Biochemist: A tyrosine stands out at this site, on a target strand that pairs with the binder's backbone. The target is an adenylate cyclase from Actinoplanes, possibly just one domain, and the design is an 81-residue minibinder.

Target: MQRIEVTEDGFTLTVVEEARYSVFGNEVYPRRTSVTEQPWDDIYRIRLTKVDWWPEEPPRICLEVDLTYGEYFEVTEDAEGFGEAVAEICRQVGVPVPDWTAVPDGGLEIL

Starting binder: NEVLRQHGVLIVAGGAVYRVPKWTDEDGNIVALLARDEATGAPVSPEEVAELLREAIRETSSERARRLYERVLRLVLRFLQ

Structure prediction before any mutation:
């Protein structure tokens, strides 16, 4: 599960990795929560992209966030707060919220 | 729950950019390396990713980027073994 929140200072990405159990019911991987906060000064580019990882599912929309020092994040549209985050980025940049159904194959740069 | 690691590396080397998504297991080991040239979309082999990281380490003026590339290079070399 992912959650994204966009503020005046940047964005916060919360990732919850669920616990995993063996076939005997023993916990082999604990539930983990990680929180990443990224200020706007560290962000180089933001794009809306389409990803098609599964042949029997429609493409998913992703928010691709590239950082100035070579790290990047992808946030899928099923993340909590995705629509609100895209809207807030667009508001801060001063562009209209794009029609996500019309995102081109090469992606759509927002920032 | 399909929690994907939504985390990757942009390698800047030789005037080009390569996008390297990082897919890891629960121990942090890379289990898939699906690198592509950002401009062309051409796939980049894991062996070539290691060479590009070495080139990027030599070229970068950013200490933060160099530390990232060195860490990722260790993971890629382990994946290649």
């Amino acid at each position: 599960m992912q959650r994204i929140e966009v503020t005046e200072d940047g964005f916060t990405l919360t990732v919850v990795e669920e616990a995993r159990y063996s076939v005997f019911g023993n916990e082999v991987y604990p539930r983990r929560t990680s929180v990443t906060e990224q200020p706007w000064d560290d962000i180089y580019r933001i794009r809306l992209t389409k990803v098609d990882w599964w042949p029997e599912e429609p493409p998913r929309i992703c928010l691709e966030v590239d950082l100035t020092y070579g790290e990047y994040f992808e946030v899928t549209e099923d993340a909590e707060g995705f629509g609100e985050a895209v809207a807030e980025i667009c508001r801060q940049v001063g562009v209209p919220v794009p029609d996500w159904t019309a995102v081109p194959d090469g992606g759509l740069e927002i920032l | 729950n399909e929690v994907l690691r939504q985390h990757g590396v942009l390698i800047v080397a030789g005037g080009a950019v390569y996008r390297v998504p990082k897919w890891t297991d629960e121990d942090g080991n890379i289990v898939a390396l699906l690198a592509r040239d950002e401009a062309t979309g051409a796939p980049v082999s894991p062996e070539e990713v290691a060479e590009l990281l070495r080139e990027a380490i030599r070229e970068t003026s950013s200490e933060r980027a160099r530390r990232l590339y060195e860490r990722v290079l260790r993971l890629v070399l382990r994946f290649l073994q």

Structural biologist: That is the target's Tyr72. Every structure and outcome here is computed, not measured. Each mutant is compared with the template, the best design so far.

Biochemist: What does Leu4→Met + Arg19→Tyr do?

Structural biologist: Predicted affinity is much lower, with no reliable placement of the binder. Leu4, in a loop, has no steady contact. Arg19, on the second strand, lies against target Tyr72 and forms salt bridges with Glu64 and Asp66, which tyrosine cannot make.

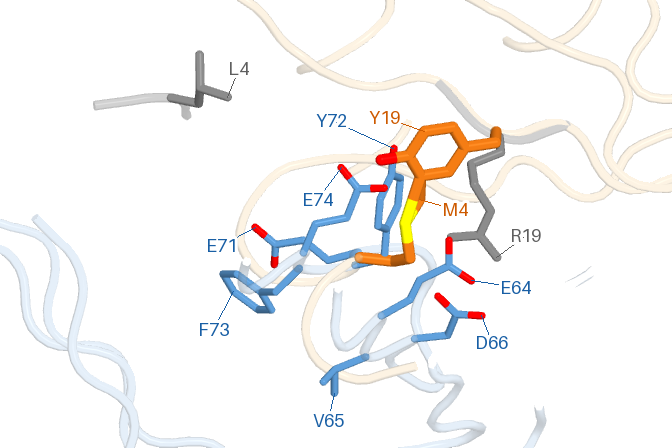
Arg19→Tyr and Leu4→Met overlaid on the template's pose near target Glu64, Asp66 and Tyr72, with old side chains gray, new ones orange and target residues blue. Dashes in these pictures mark polar contacts in a single prediction; a bond that most other predictions lack is treated as absent in the text.

Biochemist: And Leu10→His + Trp23→Phe?

Structural biologist: It comes out behind in the prediction, its pose uncertain. Leu10, on the first strand, nestles against target Asp66, Gly70 and Tyr72, while Trp23, on the second, touches Trp53. A more polar side chain and a smaller ring may both fit less snugly.

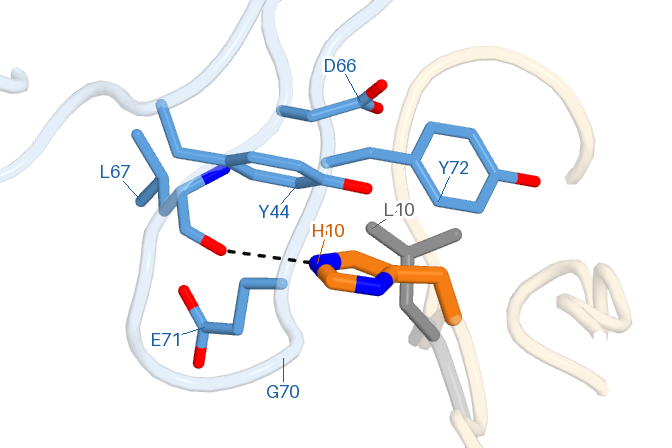
Leu10→His beside target Asp66, Gly70 and Tyr72.

Biochemist: What about Gln6→Tyr + Gly8→Phe?

Structural biologist: The pair is predicted to be very damaging, and no dependable complex emerges. Gln6 and Gly8 make backbone hydrogen bonds to target Glu74 and Tyr72, respectively. Bulky rings might crowd this strand pairing.

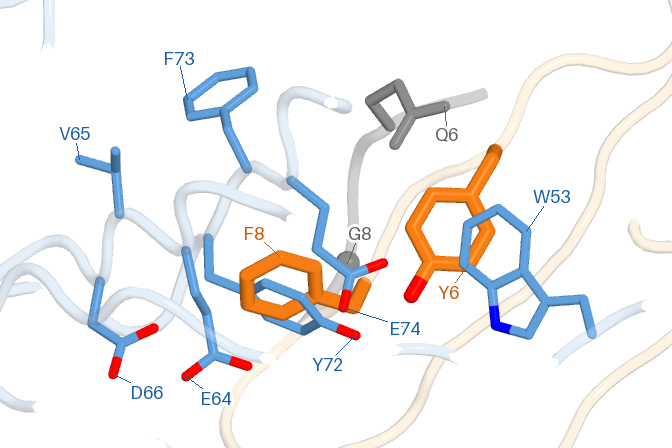
Gln6→Tyr and Gly8→Phe overlaid on the template's pose near target Tyr72 and Glu74.

Biochemist: How does Leu10→Val + Leu68→Ile fare?

Structural biologist: Predicted affinity is lower, and the placement is doubtful. Leu68, on the second helix, rests against target Gly70 and Glu71, so both leucines touch the same stretch. The replacements stay hydrophobic but branch nearer the backbone, suggesting that shape matters.

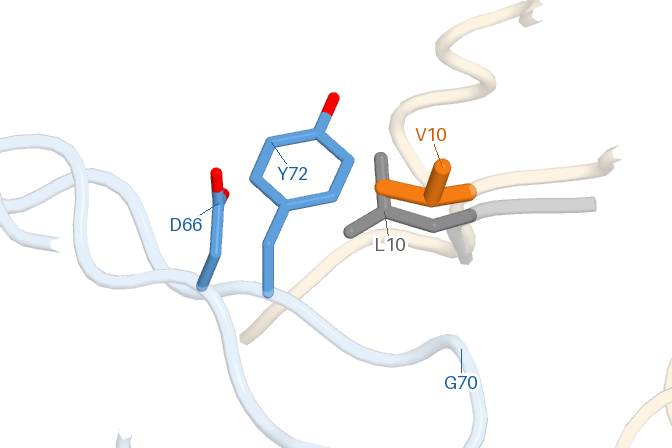
Leu10→Val beside target Asp66, Gly70 and Tyr72.

Biochemist: What happens with Arg5→Gln + Glu26→Gly + Glu38→Lys?

Structural biologist: It falls far behind in the prediction, without a settled pose. Arg5 has no steady partner, but the loop glutamates do: Glu26 pairs with target Arg20, and Glu38 with Arg45 and Arg47. Glycine cannot make a salt bridge, and lysine would face like charges.

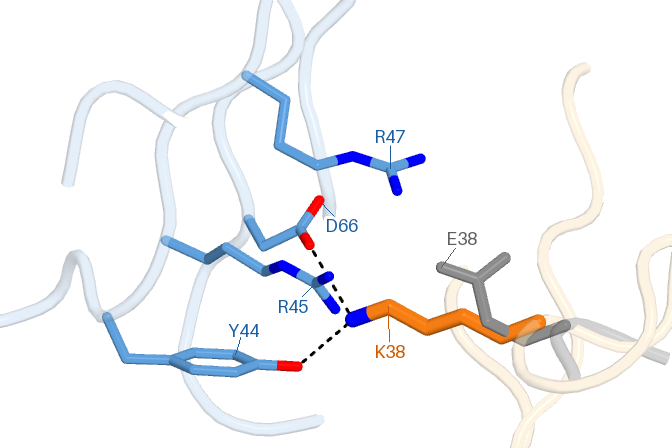
Glu38→Lys near target Arg45, Arg47 and Asp66.

Biochemist: And Gly8→Asp + Arg64→His?

Structural biologist: Predicted affinity is far lower, and the pose is unresolved. Arg64, on the second helix, forms a salt bridge with target Asp42 and both touches and hydrogen-bonds to Tyr69. Histidine is shorter and mostly neutral, while aspartate may disturb the strand pairing.

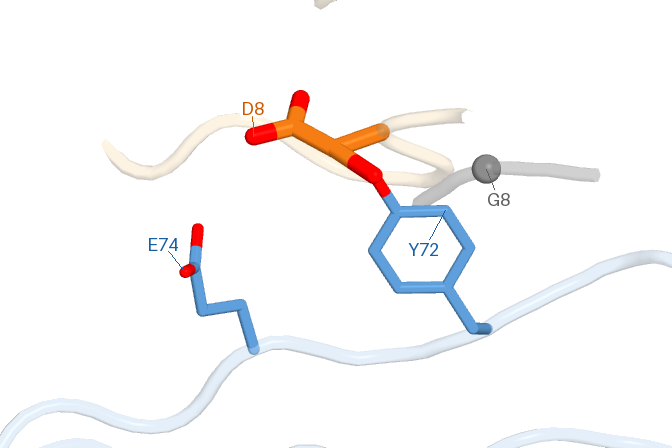
Gly8→Asp near target Tyr72 and Glu74.

Biochemist: What of Glu26→Asn + Glu38→Lys + Leu68→Gly?

Structural biologist: These swaps are predicted to be severely damaging, leaving no trustworthy placement. Both acids that pair with target arginines go, and glycine strips away Leu68's contact surface and may loosen its helix.

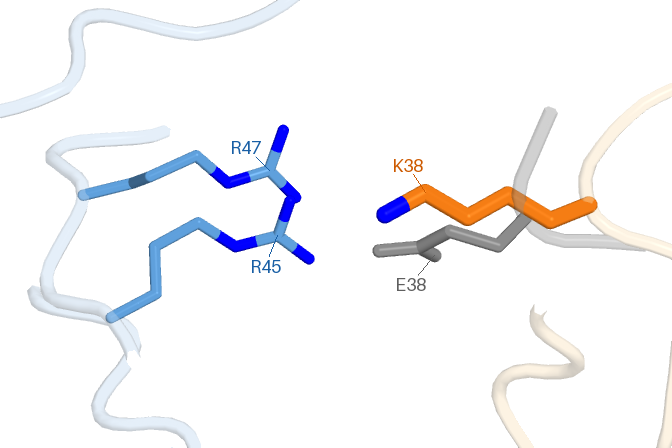
Glu38→Lys near target Arg45 and Arg47.

Biochemist: How about Leu10→Pro + Arg64→Tyr + Ala65→Asn?

Structural biologist: It comes out far behind in the prediction, with no clear docking. Leu10 shares a backbone hydrogen bond with target Gly70, and proline, lacking an amide hydrogen, suits strand pairing poorly. The other swaps alter helix residues that touch target Tyr69.

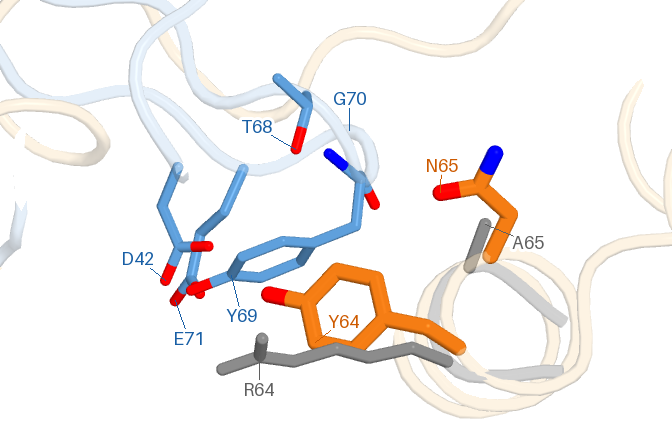
Arg64→Tyr and Ala65→Asn overlaid on the template's pose near target Asp42 and Tyr69.

Biochemist: What does Gln6→Glu + Pro21→Lys + Leu34→Arg do?

Structural biologist: Predicted affinity is much higher, and this mutant becomes the template. Pro21, on the second strand, only grazes target Tyr72, whereas Lys21 lies against Trp53 and forms a salt bridge with Glu74. Leu34, on the third strand, has no steady contact, but Arg34 meets target Trp53 and Trp54 and hydrogen-bonds to Trp53's backbone. Long, positive side chains suit aromatic rings, which may explain the gain, though no swap is isolated. Glu6 looks less helpful, losing Gln6's contacts and sitting near Glu74's like charge.

The pose shifts too. Binder Arg19 reaches target Trp53, Trp23 reaches Trp54, and Val20 gains a backbone hydrogen bond to Tyr72. Binder His7 leaves target Phe73, and Glu26 loses its bridge to Arg20.

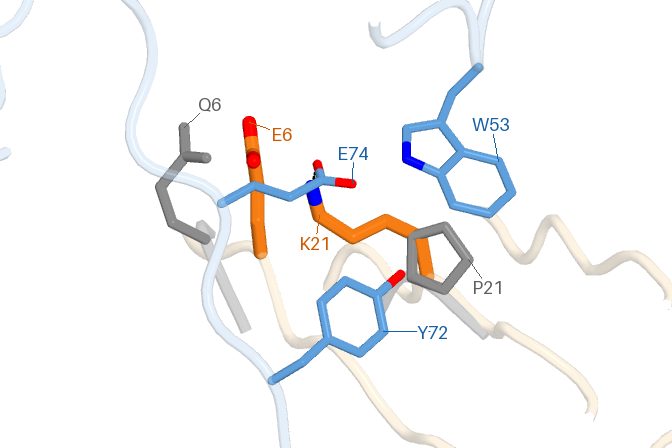
Gln6→Glu and Pro21→Lys near target Trp53, Tyr72 and Glu74, with the earlier binder overlaid on the new pose.

Biochemist: And Arg36→Val + Arg64→Phe?

Structural biologist: The combination is predicted to be very damaging, and its pose is unreliable. In the template, Arg36 on the third strand pairs with target Asp52 and touches Trp53. Neutral replacements can keep neither that salt bridge nor Arg64's to target Asp42.

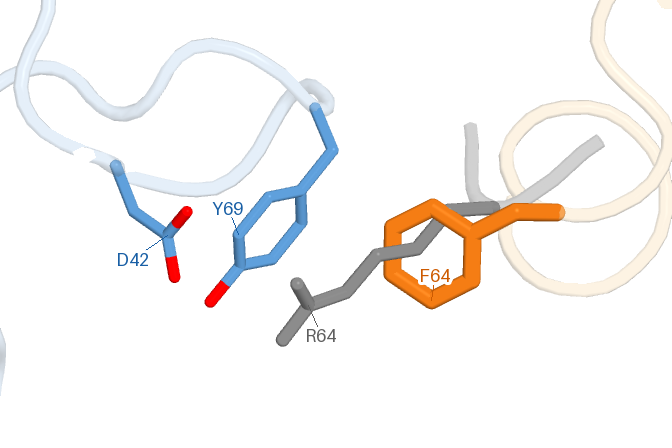
Arg64→Phe overlaid on the template's pose near target Asp42 and Tyr69.

Biochemist: What about Gly8→Tyr + Arg19→Tyr?

Structural biologist: Predicted affinity is far lower, with no convincing complex. Both positions meet target Tyr72, so added rings may compete for room, and Arg19's charge is lost.

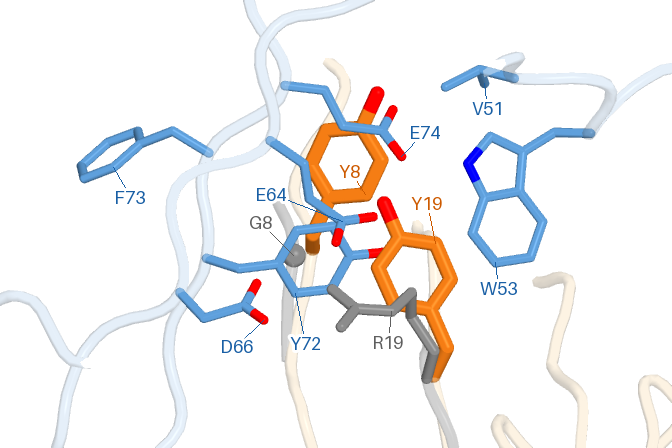
Arg19→Tyr and Gly8→Tyr overlaid on the template's pose near target Trp53, Glu64, Asp66 and Tyr72.

Biochemist: How does Glu26→Leu + Ala32→Glu fare?

Structural biologist: It comes out ahead in the prediction and becomes the template. Binder position 26 still touches target Tyr29, and position 32, on the third strand, still touches Trp54. Binder His7 gains a hydrogen bond to target Glu71. With Glu26's salt bridge already gone, leucine may suit the tyrosine ring better, but the contacts don't fully explain the gain.

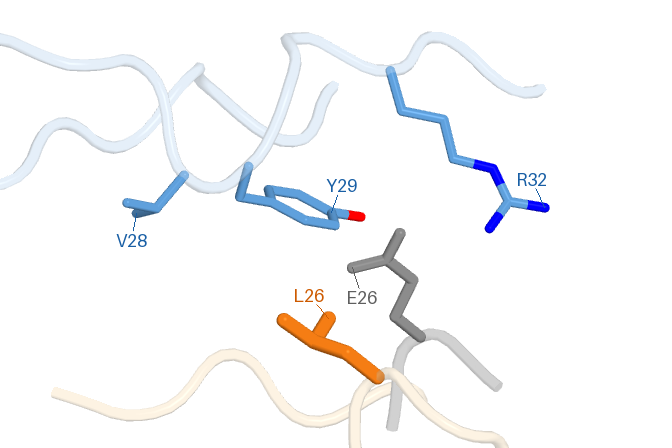
Glu26→Leu near target Val28, Tyr29 and Arg32.

Biochemist: And Arg5→Glu + Gly8→Val + Arg19→Met?

Structural biologist: Predicted affinity is much lower, and the placement is uncertain. In this template, Arg5 pairs with target Glu17 and lies against Arg32. Glutamate would repel Glu17, valine may crowd the paired strands, and methionine offers length without Arg19's charge.

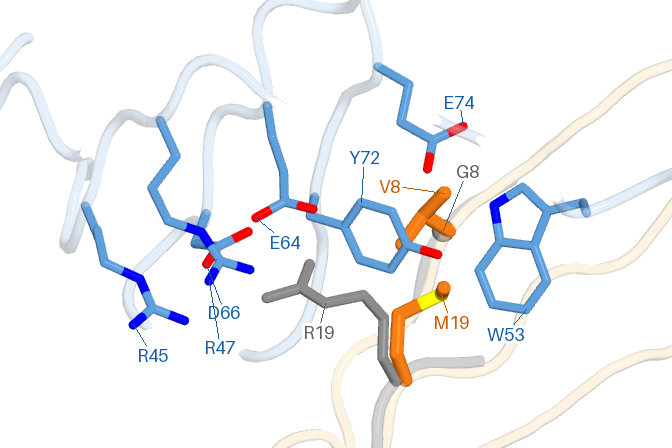
Arg19→Met and Gly8→Val overlaid on the template's pose near target Glu64, Asp66 and Tyr72.

Biochemist: What happens with Arg36→Lys + Arg64→Tyr?

Structural biologist: The pair is predicted to be damaging. Lys36 still touches target Trp53 but, despite its charge, loses the bridge to Asp52. Tyr64 stays against target Tyr69 and gains contact and a hydrogen bond with Glu71, while giving up the Asp42 bridge and the hydrogen bond to Tyr69. The new contacts apparently don't make up the losses.

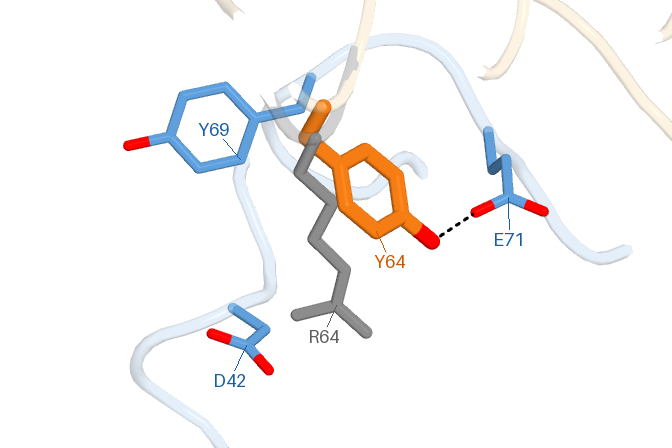
Arg64→Tyr near target Asp42, Tyr69 and Glu71.

Biochemist: What of Arg19→Met + Arg34→Lys?

Structural biologist: It lands far behind in the prediction, with no dependable pose. Methionine cannot pair with target Glu64 and Asp66. Lysine stays positive but lacks arginine's flat tip, which may matter against target Trp53 and Trp54.

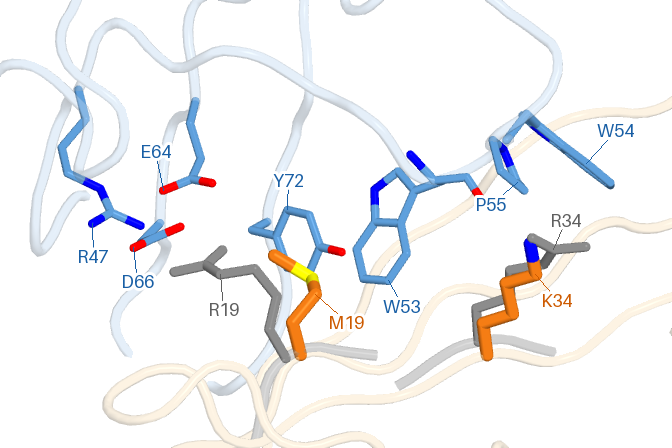
Arg19→Met and Arg34→Lys overlaid on the template's pose near target Trp53, Trp54, Glu64 and Asp66.

Biochemist: And Gly8→Asn + Arg19→Lys + Arg36→Ser?

Structural biologist: Predicted affinity is far lower, and the docking is unclear. Keeping a positive charge at binder position 19 doesn't rescue this combination. Serine is also too short to replace Arg36 at target Asp52, and asparagine adds bulk at the strand pairing.

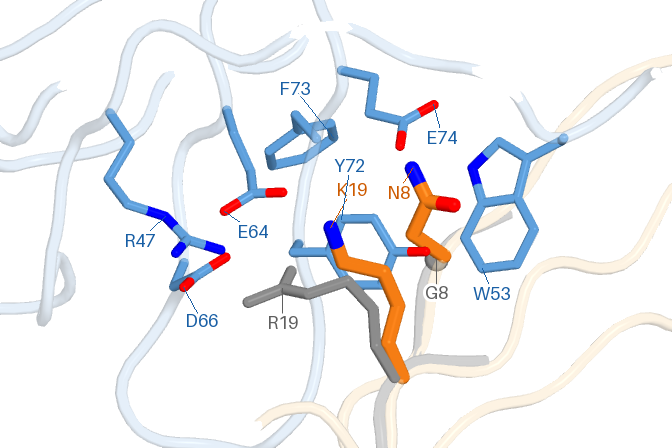
Arg19→Lys and Gly8→Asn overlaid on the template's pose near target Glu64, Asp66 and Tyr72.

Biochemist: How about Leu10→Ala + Arg19→Glu + Glu32→Ser?

Structural biologist: These are predicted to be severely damaging, with no credible pose. Glu19 would face the target's acidic Glu64 and Asp66, even with Arg45 and Arg47 nearby. The smaller Ala10 and Ser32 offer less surface to target Tyr72 and Trp54.

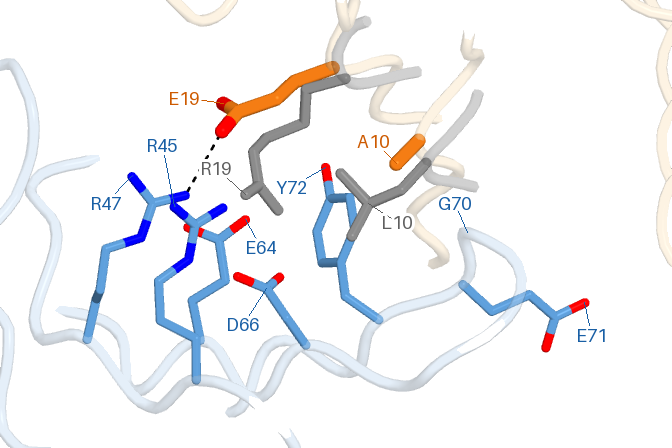
Arg19→Glu and Leu10→Ala near target Glu64, Asp66, Gly70 and Tyr72.

Biochemist: What does Val20→Ala + Lys21→Asn do?

Structural biologist: It comes out far behind in the prediction and cannot be placed reliably. Asparagine lacks Lys21's charge for target Glu74 and its long chain for Trp53. Val20 bonds to target Tyr72 through its backbone, so alanine might act indirectly by weakening the strand.

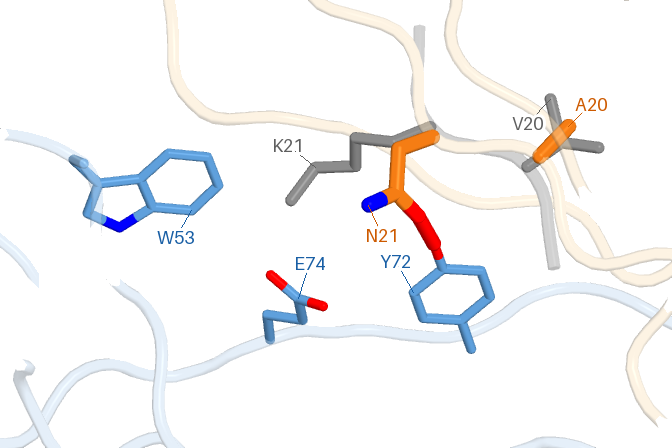
Lys21→Asn and Val20→Ala near target Trp53, Tyr72 and Glu74.

Biochemist: And Leu26→Tyr + Arg36→His?

Structural biologist: Predicted affinity is lower. Tyr26 keeps contact with target Tyr29 and adds Arg32. His36 stays against target Trp53 but loses the Asp52 salt bridge, the likelier cost.

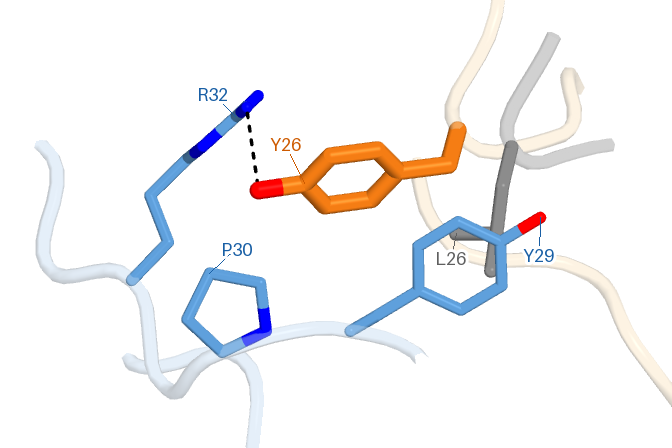
Leu26→Tyr near target Tyr29, Pro30 and Arg32.

Biochemist: Which design is best overall?

Structural biologist: The template carrying Gln6→Glu + Pro21→Lys + Glu26→Leu + Ala32→Glu + Leu34→Arg. It comes out far ahead of the start in the prediction, with a confidently modelled interface.

Final binder: NEVLREHGVLIVAGGAVYRVKKWTDLDGNIVELRARDEATGAPVSPEEVAELLREAIRETSSERARRLYERVLRLVLRFLQ

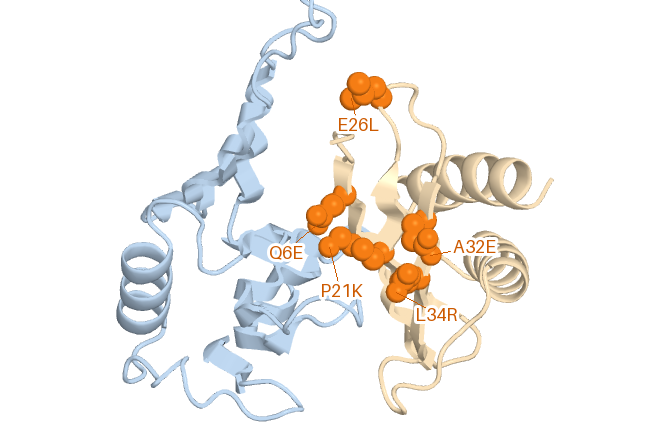
The whole final complex, with the target pale blue, the binder pale orange and side chains that differ from the start as orange spheres.

Biochemist: So what does this target want from a binder?

Structural biologist: The predictions favor a strand paired with target Gly70 and Tyr72, with glycine at binder position 8 and leucine at 10. They favor charges matched to the target's: binder Arg19 for Glu64 and Asp66, Arg36 for Asp52, Arg64 for Asp42, Lys21 for Glu74, and Glu38 for Arg45 and Arg47. Target Trp53 and Trp54 appear to welcome long or aromatic side chains, notably binder Lys21, Trp23 and Arg34, while binder Leu26 covers target Tyr29 and Leu68 covers Gly70 and Glu71.

Every mutant carries several swaps, so these preferences are inferences. The predictions argue against adding a side chain at binder position 8, reshaping Leu10, reversing paired charges, or replacing the arginines at 19, 34, 36 and 64.